# A minibinder against the strand edge of a TfoX-domain protein

The surface this binder covers is a patch of β-sheet with an exposed strand, flanked by loops and helices. It offers backbone hydrogen bonds, small and nonpolar side chains, and a rim of charged groups. It belongs to a TfoX N-terminal domain-containing protein from Thermomonospora.

Target sequence: MGFDRERFAAANVAGAFGPRRLYLAALDAVFIARGGLGCGVVVRDGGPVLRVIAEGAADRAVEVGCDFLDGRWWFTWADSGRTIGAVDDPRAVADEIARTLQVEAAR

The binder has 89 residues and meets this surface mainly through its second helix and third strand.

Starting design: MSEAEKVKKEIEKLLEEIAKEKGIKLYVRSRVDEEKGLIIFELETATDDEKEGEDNLAEIFDRMAWLYFKLNAEKKLKLKLQIDIGLIN

Computed backbone of the complex, before any changes:
């Protein structure tokens, strides 16, 4: 059985998760440009999150979600739901995520 | 074959090995954007246990990323990797 491009694309385009995939894609693009980190969209609780792994410390990963809180969209730590930063500044959020990964890798 | 295509093929081989190891069916679509130096993977797996499937996909992502880091460093490449993973059922 081959990969069904149209069904896969339709599920992603259907917008089951609102603009979450768009915001995560913007953050993903920042990490792709930055280098030194591996990132990709995976699934948690049926919804998309961005999983991020630092080069040199790939036994440590974090997952980033999106949530609409207090009238605006935020990137959140997927495990706790705590906010990282607003979706309109993905570079600042990427810096904070990278810093967190470095702290955990340093133990 | 470009270096990006070679790295993509190595990652595809890893995915086949993982599928056998875990006894799962992986549906894999991949391509290279040569201008961006970007390797793109779109993965799906069918699962009876949504949590197990999600955990498997996260592990698969990690192993893909490790191989990608290794090959980039060994071959002194600046390739980029984009991964998009879903569940079906």
């Amino acid at each position: 059985m081959g990969f069904d491009r149209e069904r896969f694309a339709a599920a992603n385009v259907a917008g089951a998760f609102g603009p979450r995939r768009l915001y995560l894609a913007a953050l993903d693009a920042v990490f792709i440009a930055r280098g030194g980190l591996g990132c990709g969209v995976v699934v948690r609780d049926g919804g998309p999150v961005l999983r991020v792994i630092a080069e040199g410390a790939a036994d440590r990963a974090v997952e980033v979600g999106c949530d609409f809180l207090d009238g605006r969209w935020w990137f959140t730590w997927a495990d706790s739901g705590r906010t990282i930063g607003a979706v309109d500044d993905p570079r600042a959020v990427a810096d904070e995520i990278a810093r967190t990964l470095q702290v955990e890798a340093a133990r | 074959m470009s270096e990006a295509e070679k790295v993509k093929k190595e990652i595809e081989k890893l995915l086949e090995e993982i599928a056998k190891e875990k006894g799962i069916k992986l549906y894999v679509r991949s391509r290279v954007d040569e201008e961006k130096g970007l390797i793109i993977f779109e993965l799906e797996t069918a699962t009876d246990d949504e949590k197990e499937g999600e955990d498997n996909l996260a592990e698969i992502f990690d192993r893909m990323a490790w191989l990608y880091f290794k090959l980039n460093a060994e071959k002194k490449l600046k390739l980029k990797l984009q991964i998009d993973i879903g569940l079906i059922n």

All structures here are computed, and every statement about binding rests on a prediction for the interface, not on a measurement. Each round alters the incumbent, the best design so far, and is judged against it.

## The second helix over the sheet

Round 1 makes the changes F61L+D62A, and predicted affinity is far lower. In the incumbent, Phe61 of the binder's second helix lies over target Cys39 and Gly40, among the side chains of Val42, Arg51 and Ile53. Its neighbour Asp62 forms a salt bridge with target Arg51 and touches Ile53. The variant cannot be placed reliably on the target. Losing the flat ring, the charge or both could be responsible.

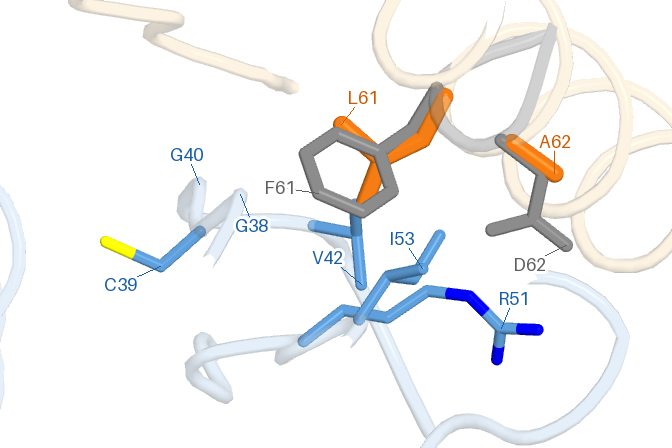
F61L+D62A is laid onto the incumbent's pose near target Gly40, Val42, Arg51 and Ile53, with old side chains gray, new ones orange and target residues blue. Dashes in these pictures mark polar contacts in a single prediction; the text follows the consensus of the predictions, so the two can differ.

Round 2 tries F61Y alone, which is expected to give a much weaker binder. Tyrosine keeps the ring and adds only a hydroxyl, yet no convincing complex is modelled. The likely reading is that binder Phe61 fits closely into the space above target Gly40, where a hydroxyl finds too little room or no hydrogen-bond partner.

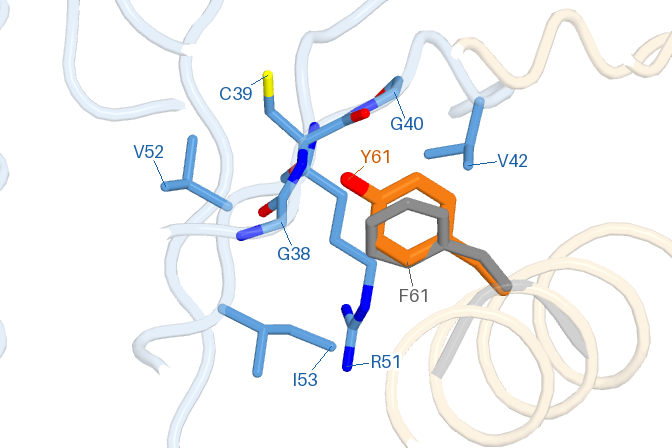
F61Y is superposed on the incumbent's pose among target Cys39, Gly40, Val42 and Ile53.

## The paired strands and the helix beside them

In round 3, F69S+I85L has a strongly negative predicted effect. Binder Phe69, farther along the helix, rests against target Leu37, Ala54 and Glu55. Binder Ile85, in the third strand, pairs its backbone with target Val41 and leans on Val42. Serine would give up most of the ring's packing, and leucine lacks the β-branching that suits a strand. The variant's position is uncertain, and the two effects cannot be separated.

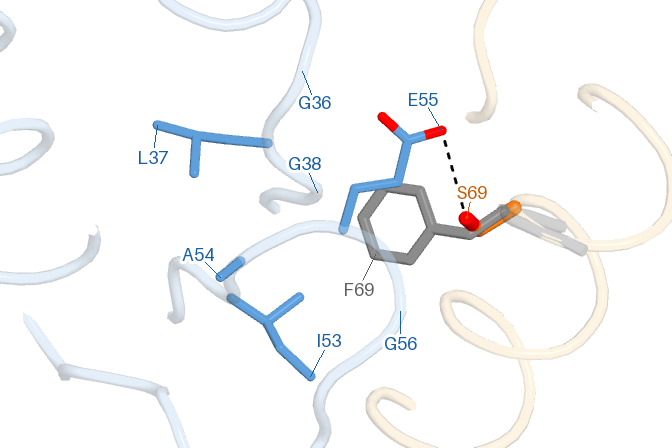
F69S is shown beside target Leu37, Ala54 and Glu55.

Round 4 brings D55A+I83R, and predicted binding is much weaker. In the incumbent, binder Asp55 makes a salt bridge from the helix to target Arg44, while binder Ile83 shares backbone hydrogen bonding with target Val41. Alanine cannot keep the bridge, and a long, charged arginine may be hard to accommodate where the strands meet. Both ideas are inferences, since the variant has no dependable placement.

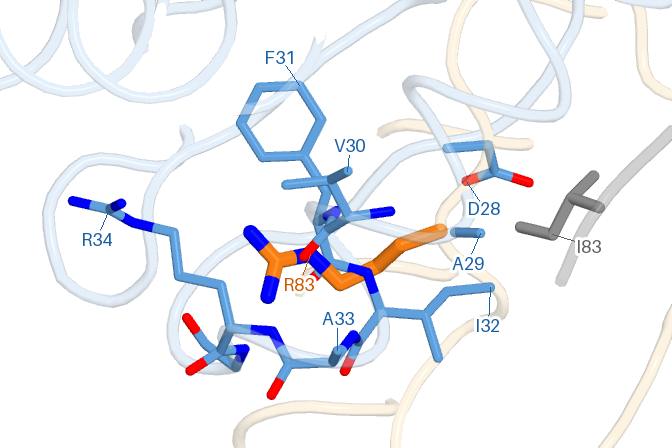
I83R is overlaid on the incumbent's pose near target Asp28, Phe31 and Ile32.

## The margins of the patch

With Y27L+E44V in round 5, predicted affinity is about the same. On the binder's first strand, Tyr27 only grazes target Phe3, whereas Leu27 settles against Phe8. On the second, Glu44 touches both target rings and Val44 keeps only Phe8. Target Phe3 loses binder Arg29 but gains Lys25 and Ala46. Packing here appears to be redistributed without net benefit, and the starting design stays.

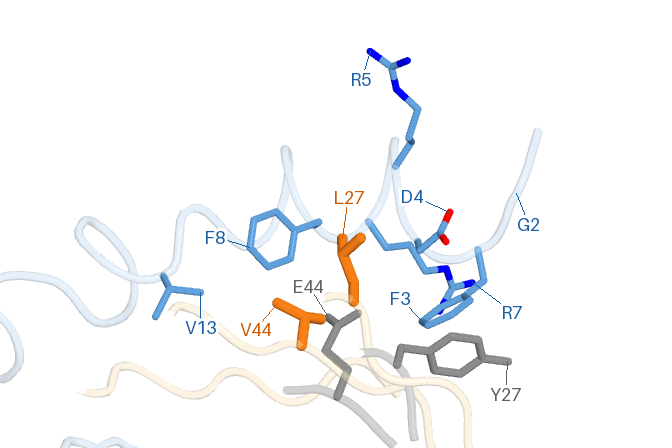
Y27L+E44V appears with target Phe3, Arg5 and Phe8.

Round 6 introduces L43I+W66E, and predicted binding is stronger. Binder Leu43, in the second strand, brushes target Phe8, and Ile43 has no lasting contact. On the helix, Trp66 lies against target Ala58, while Glu66 only skims the stretch from Ile53 to Ala58. These contacts do not explain the gain, although a polar side chain may suit the edge of that loop better than a bulky indole. Both changes are carried forward.

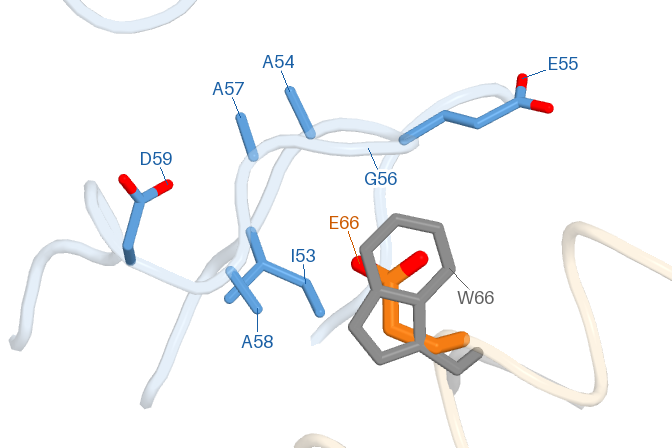
W66E is shown along the target segment from Ile53 to Asp59.

## The charged rim

The predicted effect of E54F+I85G, in round 7, is large and negative. Binder Glu54, early in the helix, lies along target Val43 and Arg44 and hydrogen-bonds to the backbone of Asp45 and Gly46. A phenyl ring cannot make those bonds. Glycine at binder position 85 could in principle still pair with target Val41, but its flexibility may loosen the strand. No reliable complex emerges to distinguish these causes.

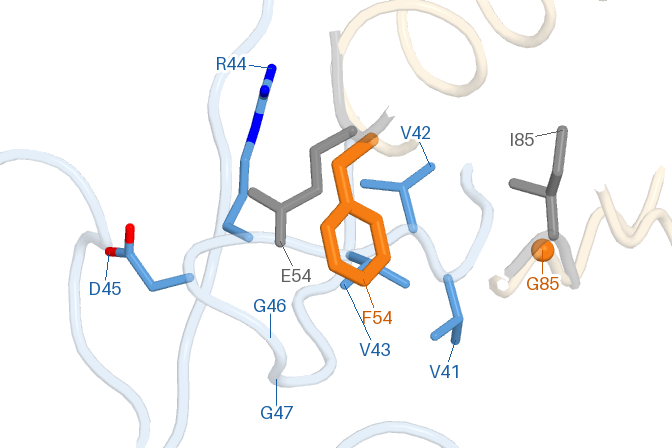
E54F+I85G is laid onto the incumbent's pose beside target Val41 through Gly47.

Round 8 combines D33I+A58E, and predicted affinity is far lower. Binder Asp33, in the first strand, has no regular contact with the target, whereas Ala58 on the helix sits against target Arg51. Glutamate might seem a natural partner for arginine, but an alanine already in contact may leave no room for a longer chain. Crowding is thus plausible, though the variant cannot be positioned with confidence and D33I may contribute.

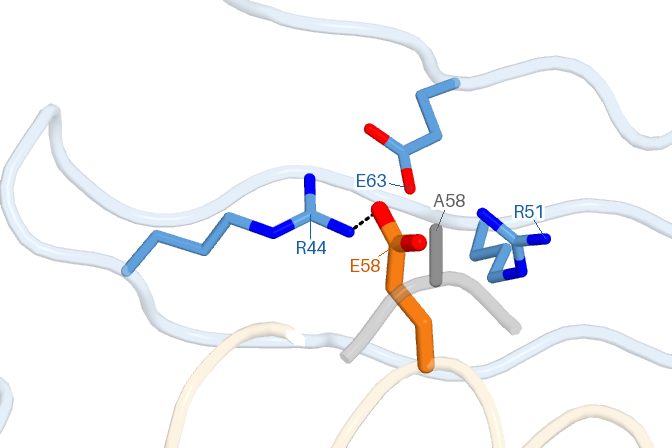
A58E is drawn with target Arg44, Arg51 and Glu63.

Round 9 makes E42K+A73K, and the variant is expected to be a stronger binder. Neither original residue holds a steady contact in the incumbent. The new Lys73 on the binder's helix forms a salt bridge with target Glu55, and nearby binder Phe69 gains contact with target Gly38. Lys42, on the binder's second strand, comes close to the like charge of target Arg21. The bridge is the more plausible source of the gain, but it is not tested alone. Both lysines enter the incumbent.

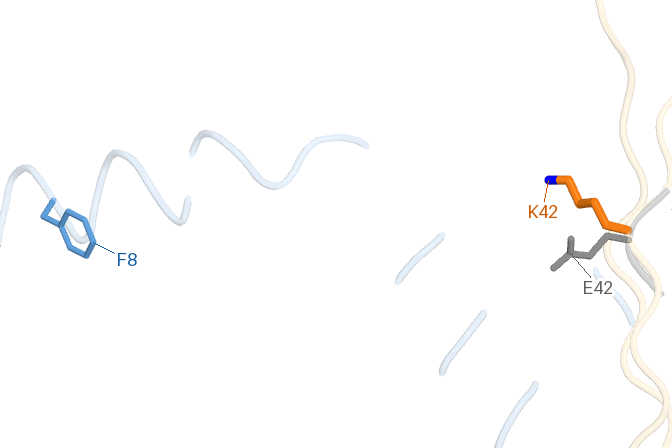
E42K is shown with target Phe8.

## Around target Val43

In round 10 the single change L57G has a positive predicted effect. Leu57 on the binder's helix presses against target Val43, while Gly57 makes only a glancing contact with Val42. New packing appears on the binder's third strand, where Asp84 meets target Val41 and Leu87 meets Val43. Glycine usually destabilizes a helix, but removing the leucine may let the strand settle closer to the target. This variant becomes the incumbent.

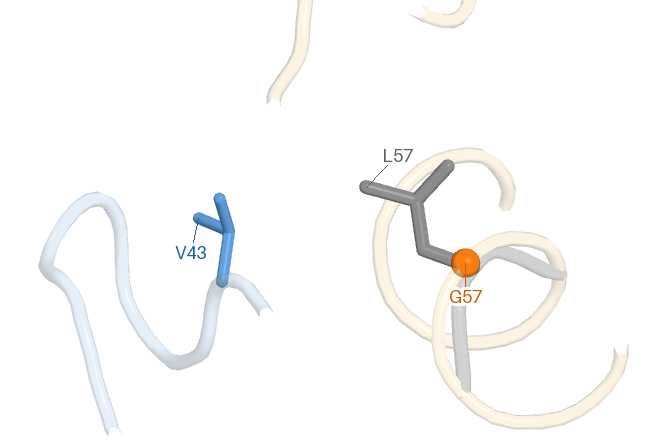
L57G is shown next to target Val43.

Round 11 tests G86L, and predicted binding is essentially unchanged. Gly86 in the binder's third strand scarcely reaches target Val43, and leucine only brushes Val43 and Arg21. Binder Asp84 meanwhile loses its packing against target Val41. The added bulk seems to find no pocket, and the change is not kept.

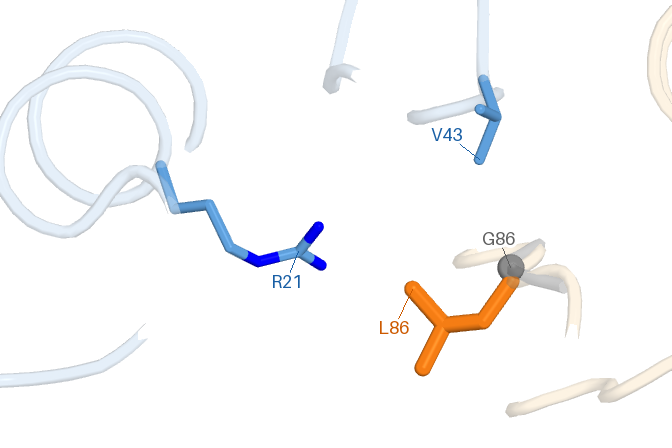
G86L appears with target Arg21 and Val43.

## The helix face from loop to loop

For E54I+F69T, in round 12, predicted affinity is much lower. The incumbent's Glu54 holds the backbone of target Asp45 and Gly46, and its Phe69 spreads over target Leu37, Gly38, Ile53, Ala54 and Glu55. Isoleucine has no side-chain hydrogen bonds to offer, threonine covers far less surface than a ring, and both are β-branched residues that helices tend to disfavor. Any of these could explain why the variant finds no well-defined position.

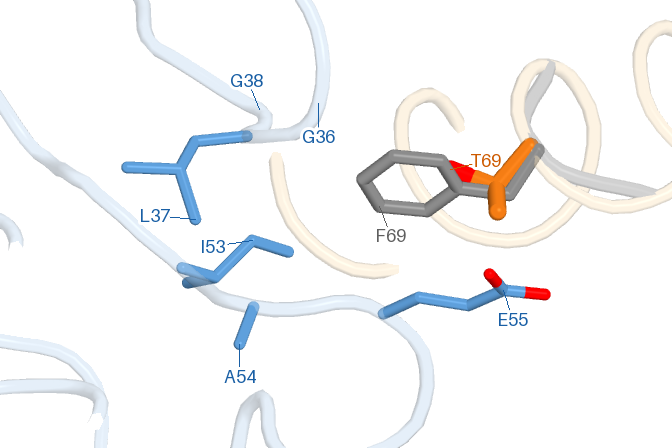
F69T is superposed on the incumbent's pose near target Leu37, Gly38, Ile53 and Ala54.

Round 13 pairs E50L+E54N, and predicted binding is far weaker. Binder Glu50 hydrogen-bonds to the backbone of target Gly46, whereas Leu50 makes no persistent contact. Asn54 bonds to target Asp45 but lacks the glutamate's hold on the loop backbone and its packing along Val43 and Arg44. Farther along the helix, binder Phe61 loses target Gly38 and binder Asp62 loses target Ala58. New backbone pairing between binder Ile85 and target Val43 does not compensate, nor does the departure of binder Lys51 from target Arg44. The glutamates, singly or together, probably help seat the helix.

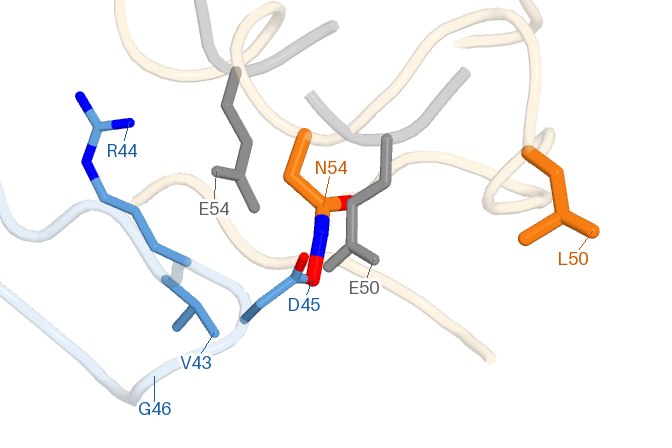
E50L+E54N is shown against target Val43, Arg44, Asp45 and Gly46.

Round 14, E50Q+F61E, is expected to yield a much weaker binder. Glutamine could in principle keep the bond from binder position 50 to target Gly46. Glutamate at position 61, however, would put a charge where the ring covers target Gly38 to Gly40, Val42 and Ile53, probably at a cost that nearby Arg51 cannot repay. No trustworthy complex confirms this, but it agrees with the sensitivity to F61Y.

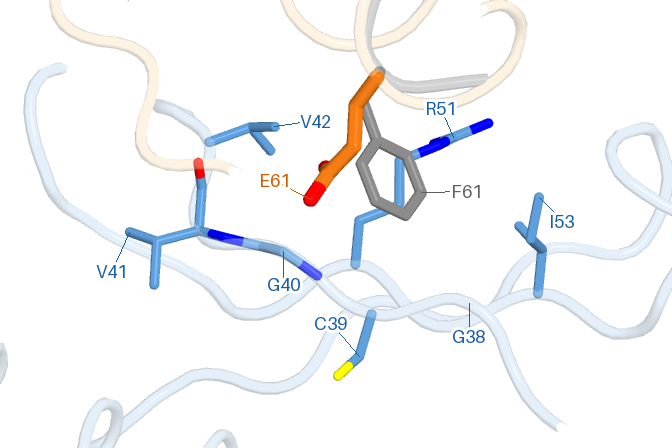
F61E is overlaid on the incumbent's pose among target Gly40, Val42, Arg51 and Ile53.

In round 15, D55Y+D62V gives a sharply negative predicted effect. The binder's Asp55 and Asp62 pair with target Arg44 and Arg51 respectively, and Asp62 also touches target Ala58. Neither replacement is charged, and the variant's placement is unresolved. As in rounds 1 and 4, the result suggests that these salt bridges matter, although neither aspartate is changed alone.

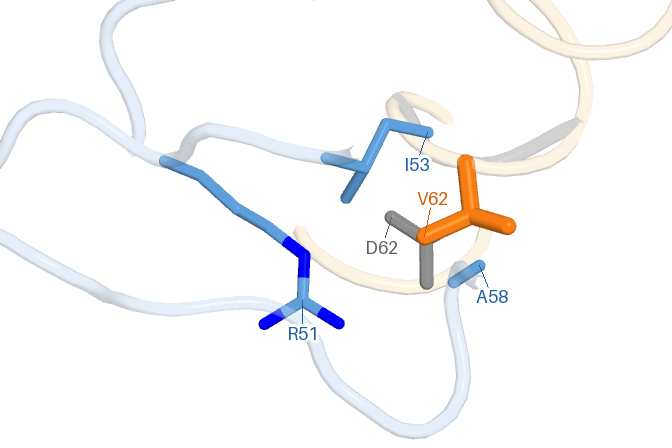
D62V is drawn with target Arg51, Ile53 and Ala58.

## The third strand beside the target helix

Round 16 makes K80R+I83V, and predicted affinity stays about level. Binder Lys80 lies against target Ile32 and hydrogen-bonds to the backbone of Ile32 and Ala33. Arg80 keeps the Ile32 contacts, loses the Ala33 bond and reaches Gly35. Binder Val83 preserves the backbone pairing with target Val41, as might be expected of another β-branched residue, while binder Phe61 loses contact with target Val42. These conservative changes seem to be tolerated, and the incumbent stands.

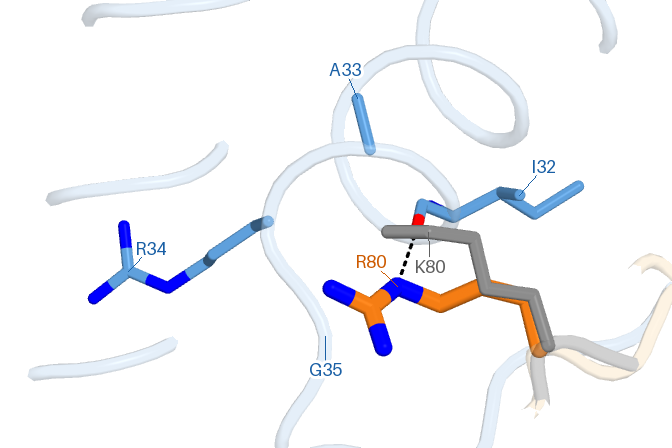
K80R is shown beside target Ile32, Ala33 and Gly35.

## What this surface asks of a binder

The best design overall comes from round 10. It carries E42K+L43I+L57G+W66E+A73K, and its predicted binding is far stronger than that of the start, with a confidently modelled interface.

Final design: MSEAEKVKKEIEKLLEEIAKEKGIKLYVRSRVDEEKGLIIFKIETATDDEKEGEDNGAEIFDRMAELYFKLNKEKKLKLKLQIDIGLIN

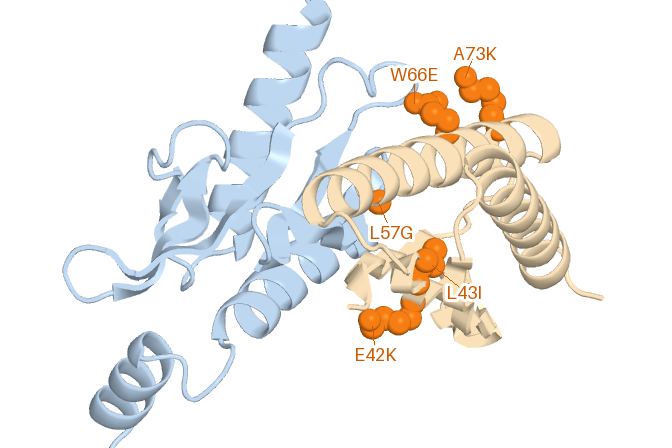
The final complex shows the target in pale blue and the binder in pale orange, with side chains that differ from the start as orange spheres.

The predictions favor a binder helix that lays two phenylalanines on the target, Phe61 over Gly40 and its neighbours and Phe69 between Leu37 and Ala54. The evidence is cleanest at position 61, where even tyrosine is strongly disfavored. Around these rings they favor acidic side chains: binder Glu50 and Glu54 at the backbone of the target's Asp45–Gly46 loop, and Asp55 and Asp62 opposite target Arg44 and Arg51. Toward the other end of the helix, binder Lys73 pairs with target Glu55, and Glu66 bonds to the backbone of target Gly56 in the final model. Apart from Phe61, these preferences all rest on paired changes.

Small residues are favored where the helix comes close, with glycine at binder position 57 and probably alanine at 58. On the third strand, the predictions favor β-branched residues at 83 and 85 for backbone pairing with target Val41, and accept lysine or arginine at 80. They argue against removing the helix's acidic contacts, shrinking its rings or making them polar, and crowding its close approach to the sheet. Extra nonpolar bulk that only brushes the target, as at binder position 86, brings no predicted gain.